# Nanobody variants against a bacterial pyrimidine/purine nucleoside phosphorylase

Target sequence: MIAVNQYFEGKVKSMSFENSQGQVTSGVMDVGEYTFSTTKNELMQVICGELSVKLAGQDSYSSYPSGTEFTVAANAEFEVSVKQQTAYLCFYR

Starting nanobody, numbered sequentially along the chain: QVKLEESGGGLVQAGGSLRLSCAASGSTFGLDVMGWFRQAPGKEREFVADISVRSGITYYADSVKGRFTIYRDNYKNTVYLQMNSLKPEDTAVYYCNAARIPEHINYWGQGTQVTVSS

Here is the predicted structure of the unmutated complex.
């Protein structure tokens, strides 16, 4: 069974599954500002749209358009600004 | 790893008020959201309200806007749902939910019954 959930009255929706690449989350973020945290190292891939991301210890946001990716260290916080609905994949280590 | 304990449910007359509490314990670092869902007999579980742990921004289902208020205690890992102007259709088991959103890790309480008599 593929688990599905929503957050923030449906502004963020995601599903999680496991395959040969390990645990994977696929999700969509609506327009908005979000703060997330991690317990594991995460690789975030932007599939369609764009995420503006401020990683822990950085002073400003960096843009990650479709086809790009970024990593977030375990036990960290990061901020995401979304200007258009954006689809992503998240891989865990 | 995270345990959620609800309290505050009970029986109340229509038009009355209740306050639900949900205390989070365990490895609570990294929770992104805490909130409430509810499930009435014979119905699917539905979103009620949640709050971003870091930003404090709150979200509500249309059916409860203006009547319910969600808030969080800065000194405890506890979220509250103040329910005013209660209606019989608010009768349900209320479940606390907390999550780490990028990881898609969800924690659920055991539920607390709210019954609103006409």
């Amino acid at each position: 069974m593929i688990a599905v959930n929503q957050y923030f009255e449906g502004k963020v929706k995601s599903m999680s599954f496991e395959n040969s690449q390990g645990q994977v989350t696929s999700g969509v973020m609506d327009v908005g500002e979000y703060t997330f945290s991690t317990t594991k190292n995460e690789l975030m891939q932007v599939i369609c749209g764009e995420l503006s991301v401020k990683l822990a210890g950085q002073d400003s946001y960096s843009s990650y358009p479709s086809g790009t990716e970024f990593t977030v260290a375990a036990n960290a916080e990061f901020e995401v600004s979304v200007k258009q609905q954006t689809a992503y994949l998240c891989f865990y280590r | 790893q995270v345990k959620l304990e609800e309290s505050g449910g009970g029986l109340v007359q229509a038009g009355g008020s209740l306050r639900l509490s949900c205390a989070a314990s365990g490895s609570t670092f990294g929770l992104d959201v805490m909130g409430w869902f509810r499930q009435a007999p014979g119905k699917e579980r539905e979103f009620v309200a949640d709050i971003s742990v870091r930003s404090g921004i709150t979200y509500y289902a249309d059916s409860v806007k203006g009547r319910f208020t969600i808030y969080r205690d800065n000194y405890k890992n506890t979220v509250y749902l103040q329910m005013n102007s209660l209606k019989p259709e608010d009768t349900a088991v209320y479940y606390c939910n907390a999550a780490r959103i990028p990881e898609h890790i969800n924690y659920w309480g055991q539920g607390t019954q709210v019954t609103v008599s006409s």

All structures and binding changes here were computed predictions, and none was checked by experiment.

## 1. Y59F and I101S

Binder Y59 in CDR2 lay against target F8 and K11, and I101 in CDR3 against target Y7, F8 and F36. Mutating both was predicted to weaken binding sharply, and the starting sequence remained the working design. No reliable complex emerged. Serine probably could not fill isoleucine's aromatic surroundings, though either mutation could have contributed.

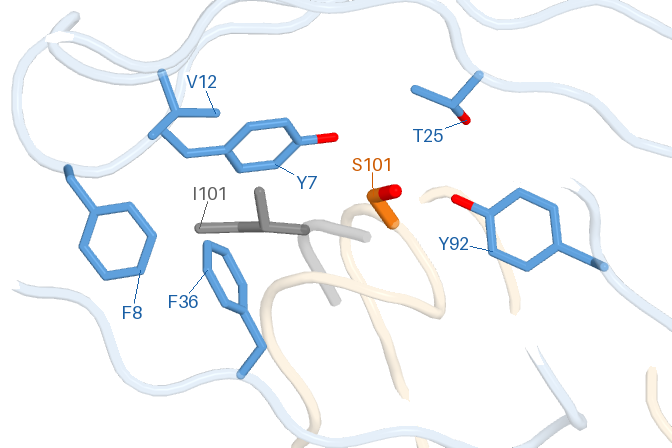
I101S near target Y7, F8 and F36, with the old side chain gray, the new one orange and target residues blue. In every panel, a dashed line is a polar contact in that particular model; a bond that most other predictions lack is treated as absent in the text.

## 2. Y59F and R100I

Y59F was paired with a mutation of CDR3 residue R100, which rested on target T39. This variant was less likely to bind, by the model, and was dropped. Its placement was uncertain, so the loss of the tyrosine hydroxyl could not be separated from the loss of the polar arginine.

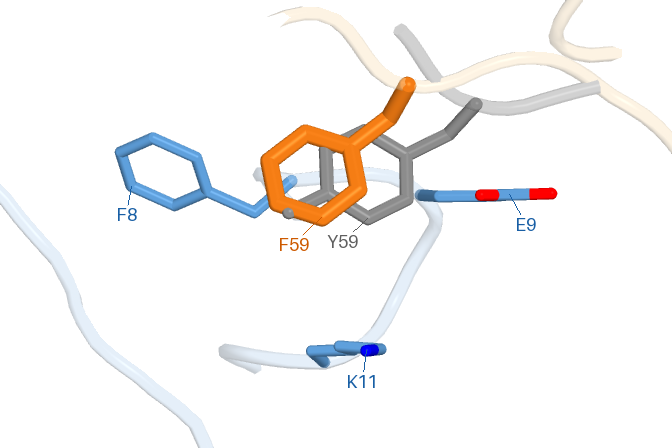
Y59F beside target F8, E9 and K11.

## 3. F29Y and L31I

In CDR1, F29 touched target N75, while L31 only grazed target S37. Predicted binding was essentially unchanged, and neither mutation was kept. Y29 reached target T39 and hydrogen-bonded to the N75 backbone, while I31 stayed peripheral. The extra contacts brought no evident gain.

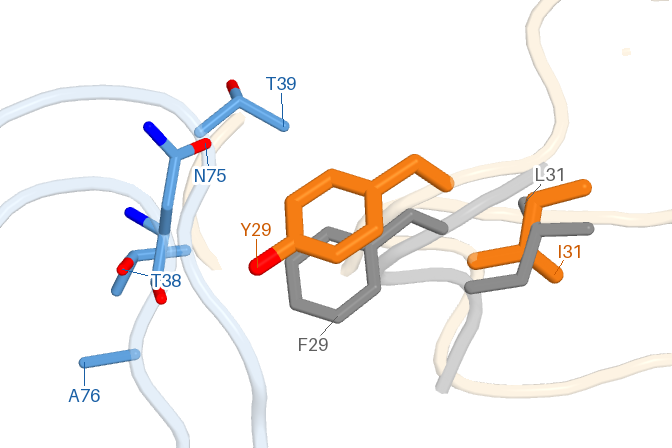
F29Y and L31I near target T38, T39, N75 and A76.

## 4. G30K and P102T

G30 in CDR1 made a backbone hydrogen bond to target S37. P102 in CDR3 sat against target F36 and F78, its backbone bonded to T25 and Y92. The pair was predicted to strengthen binding greatly and entered the working design.

K30 kept the S37 bond, lay along target S37, T39 and N75, and bonded to the N75 backbone. T102 retained F36 and Y92 and added a hydrogen bond to target E42. Threonine offers both a methyl group and a hydroxyl, which may suit this partly aromatic, partly acidic site, but the variant did not isolate its effect.

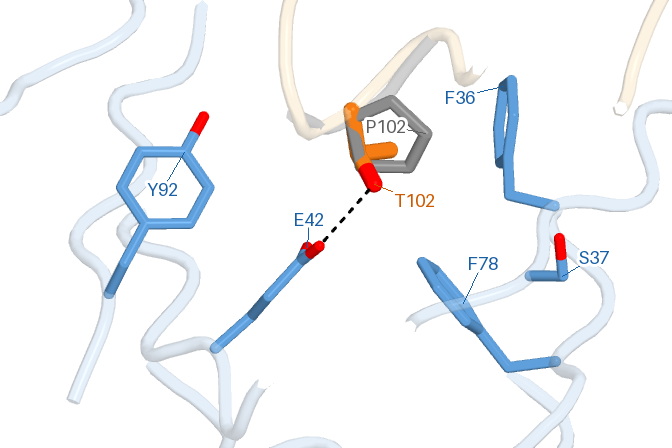
P102T among target F36, S37, E42, F78 and Y92.

## 5. D32P and V33I

CDR1 residue D32 touched target F36 and hydrogen-bonded to both the side chain and backbone of S37. Its neighbor V33 contacted target Y7 and F8. The model made binding far less likely, and the variant was discarded without a dependable structure. Proline cannot reproduce aspartate's bonds and restricts the loop, while isoleucine may have added crowding.

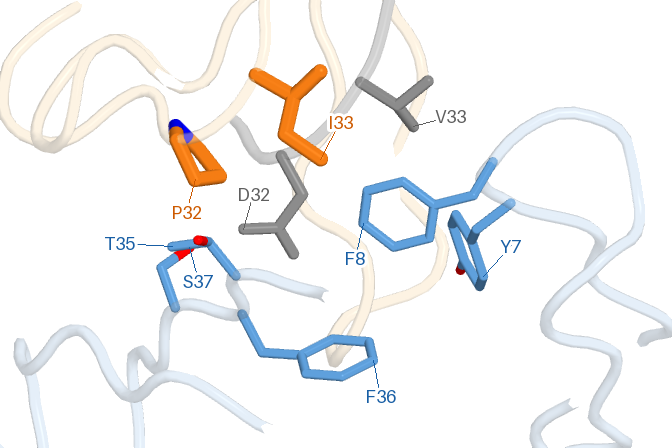
D32P and V33I near target Y7, F8, F36 and S37.

## 6. Y59R and R100P

These mutations replaced the binder ring lying on target F8 and K11 and the arginine touching target T39. A large weakening of binding was predicted, so the working design stood. The complex could not be modelled with confidence. Positive charge near K11 or a stiffened CDR3 were both plausible causes.

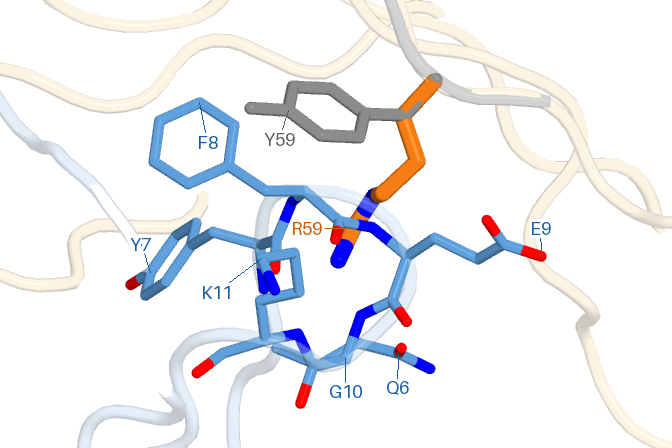
Y59R near target F8, E9 and K11, with the variant laid onto the earlier design's pose.

## 7. H104N

H104 in CDR3 hydrogen-bonded to target N5 and S14 and also touched M15 and S16. Asparagine was predicted to strengthen binding and was carried forward. N104 preserved the N5 and S14 bonds and added bonds to target Y7 and S16. A compact amide, able to donate and accept hydrogen bonds, apparently fitted this polar strand surface better than the ring.

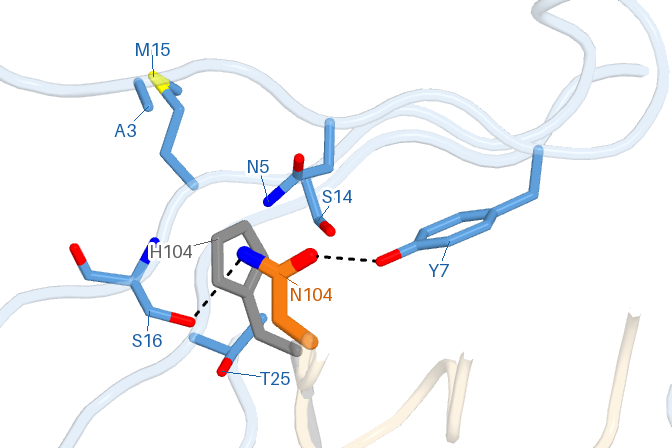
H104N among target N5, Y7, S14 and S16.

## 8. Y59F and E103F

Y59F, over target F8 and K11, was combined with a mutation of CDR3 residue E103. That glutamate hydrogen-bonded to target T39 and leaned on Y92, close to the like-charged E42. The result was much less likely to bind, by the model, and was set aside. No trustworthy arrangement was found. Losing the T39 bond and adding a bulky ring may have outweighed any relief of repulsion, although Y59F confounded the comparison.

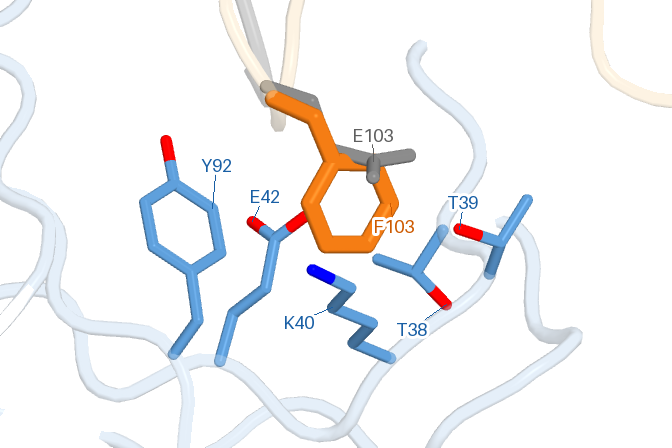
E103F near target T39, E42 and Y92, with the variant laid onto the earlier design's pose.

## 9. K30G and R100E

Binder K30, bonded through its backbone to target S37 and touching T39 and N75, reverted to glycine. R100, also against T39, became glutamate. Together they were predicted to strengthen binding, and both joined the working design.

G30 kept the S37 bond, and E100 hydrogen-bonded to T39. Binder T102 and E103 gained bonds to the target backbone at S37 and T39, respectively, while V33 lost contact with target Y7. CDR3 seemed to settle more closely against this stretch. The lysine was dispensable here, though neither mutation could be credited alone.

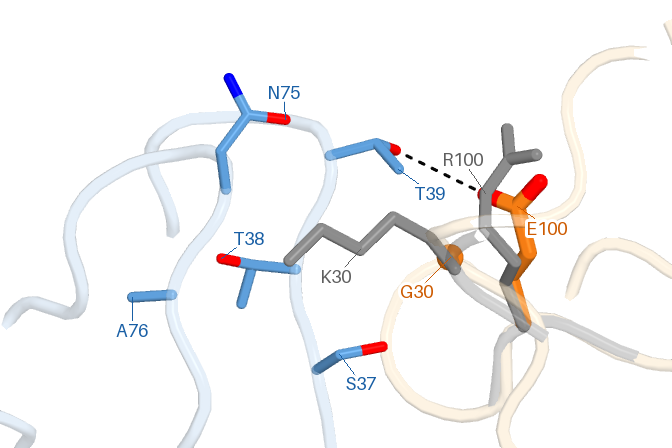
K30G and R100E near target S37, T39 and N75.

## 10. D32L and E103L

Leucine replaced binder D32, bonded to target S37, and E103, bonded to target T39. Binding was predicted to weaken severely, and the variant was abandoned. The model gave no credible docking. Leucine's side chain cannot hydrogen-bond, so the pair probably removed polar anchors from both CDR1 and CDR3.

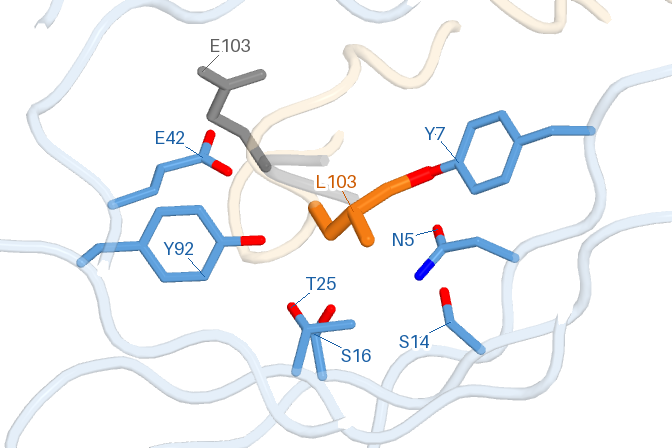
E103L with target residues including T25, E42 and Y92.

## 11. I101Q

Binder I101 nestled among target Y7, F8 and F36. This single mutation made binding far less likely, by the model, and isoleucine stayed. Q101 touched target Y7, V12 and F36 and bonded to Y88, but left F8. Binder D50 and S52 also stopped lying against F8, although V33 regained Y7. The new bond apparently could not repay the lost hydrophobic fit, consistent with the outcome of the variant containing I101S.

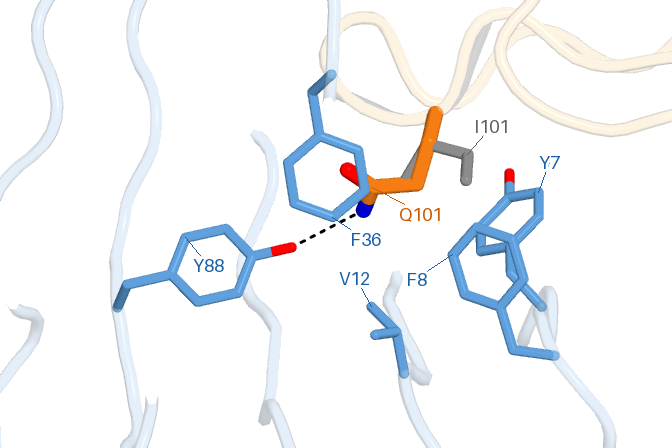
I101Q among target Y7, F8, V12, F36 and Y88.

## 12. D32T and D50V

Binder D32 held target S37, while D50 in CDR2 touched target F8 and hydrogen-bonded to its backbone. The variant was predicted to weaken binding substantially and was not retained. Its position on the target remained unresolved. Valine could not make the F8 bond, and threonine may have been a poor substitute for the carboxylate at S37.

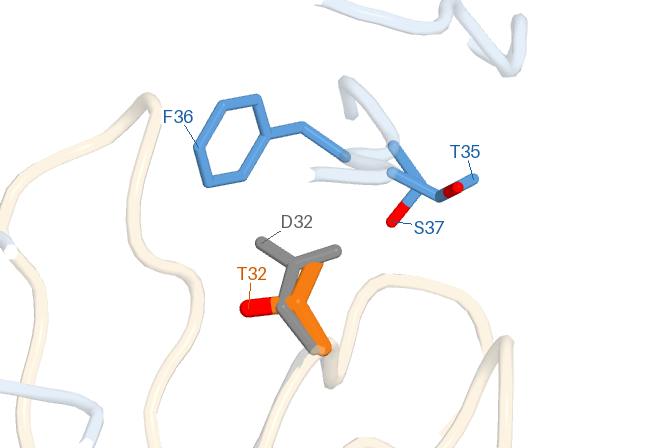
D32T near target T35, F36 and S37, with the variant laid onto the earlier design's pose.

## 13. V33A and I57R

Binder V33 touched target F8, whereas I57 in CDR2 had no persistent target contact. The model found binding about as likely as before, so the working design was unchanged. A33 still reached F8, and R57 found no lasting partner. Both positions appeared to have some latitude.

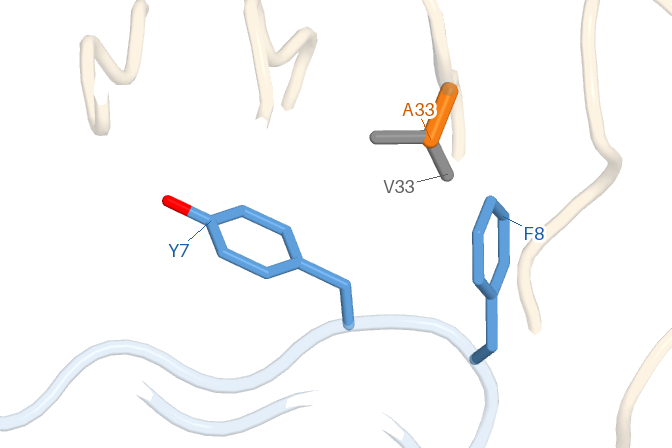
V33A beside target Y7 and F8.

## 14. L31F and D50F

Phenylalanine replaced binder L31, at the fringe of target S37, and D50, bonded to the target F8 backbone. A steep fall in binding was predicted, and both were left out.

F31 remained marginal, and F50 made no stable contact. Binder D32 lost a bond to target S37, S52 left target F8, and framework F37 left target Q6, while binder F29 gained target S37 and A76. The bulky rings may have shifted the interface, on top of removing the F8 bond.

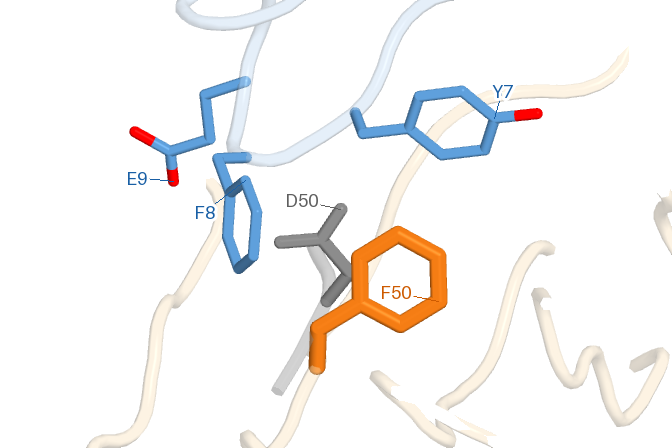
D50F near target Y7, F8 and E9.

## 15. S52M and Y59N

CDR2 residues S52 and Y59 both touched target F8, with Y59 also covering K11. By the model, this variant was considerably less likely to bind, and it was dropped.

M52 extended to target Y34, and N59 kept F8 while bonding to K11. Binder F29 gained target S37 and A76, but binder F37 lost target Q6 and E100 lost its T39 bond. The local contacts did not explain the decline, though these distant changes suggested a less favorable seating.

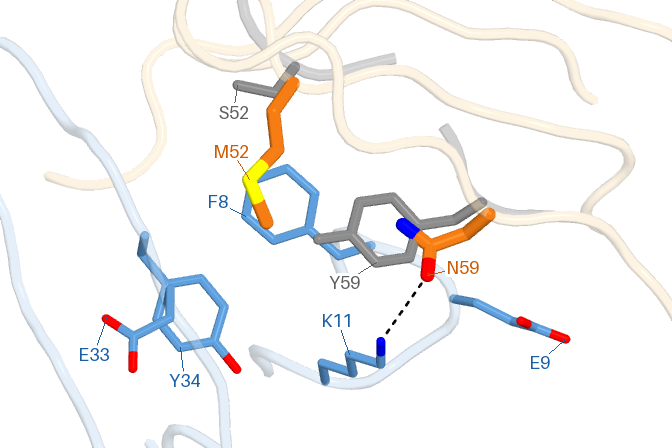
S52M and Y59N near target F8, K11 and Y34.

## 16. T102Y and I105S

Binder T102 touched target F36 and F78 and bonded to E42, Y92 and the S37 backbone. I105, also in CDR3, just brushed target Y7. The mutations were predicted to weaken binding markedly and were not adopted.

Y102 kept F36, F78 and Y92 and reached target M29 and M44, but gave up the E42 and S37 bonds. S105 had no sustained contact, and binder E100 lost its bond to target T39. Extra hydrophobic contact probably did not compensate for the polar losses, though I105S may have shared responsibility.

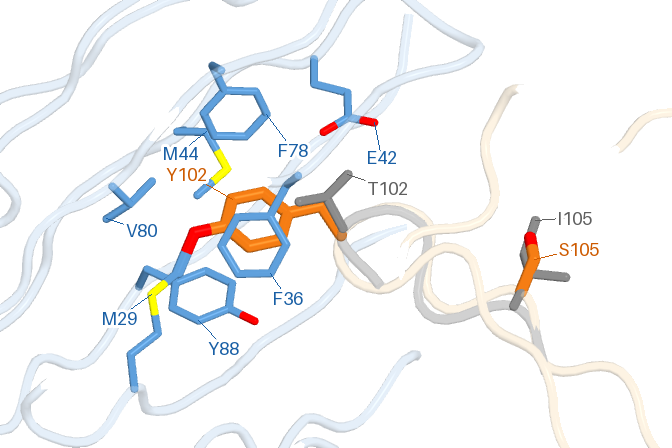
T102Y and I105S near target M29, F36, E42, M44 and F78.

## The resulting design

Variant 9 was the best overall, differing from the start by R100E, P102T and H104N. It was predicted to bind far more strongly than the starting nanobody, with a confidently modelled interface.

Final sequence: QVKLEESGGGLVQAGGSLRLSCAASGSTFGLDVMGWFRQAPGKEREFVADISVRSGITYYADSVKGRFTIYRDNYKNTVYLQMNSLKPEDTAVYYCNAAEITENINYWGQGTQVTVSS

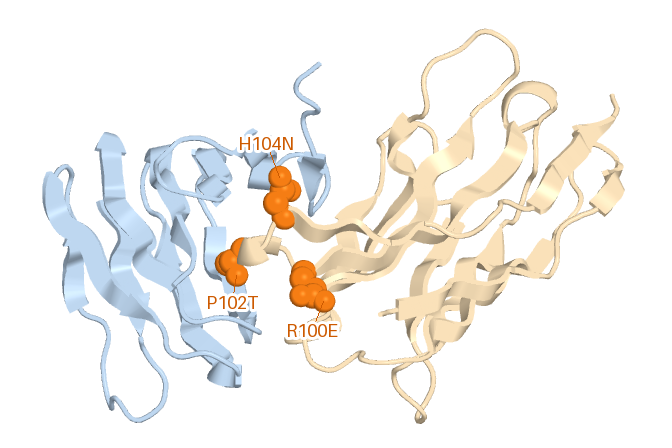
The whole final complex, with the target pale blue, the binder pale orange and side chains differing from the start as orange spheres.

## What the target favored

The predictions favored a hydrophobic side chain, isoleucine, at binder position 101 among target Y7, F8 and F36, and a compact amide at 104 bonding to target N5, Y7, S14 and S16. These positions had the clearest evidence, because each was mutated alone.

Paired mutations supported a small hydroxyl-bearing residue at binder 102 for target E42 and S37, glutamates at 100 and 103 for target T39, and aspartates at 32 and 50 for target S37 and the F8 backbone. They also favored keeping binder S52 and Y59 around target F8. Binder positions 29, 31, 33 and 57 tolerated some substitutions without predicted gain.

The changes to avoid, by the model, were polar residues at 101 and bulky or nonpolar replacements of the hydrogen-bonding residues at 32, 50, 102 and 103. New contacts did not improve predicted binding when they came at the expense of these anchors.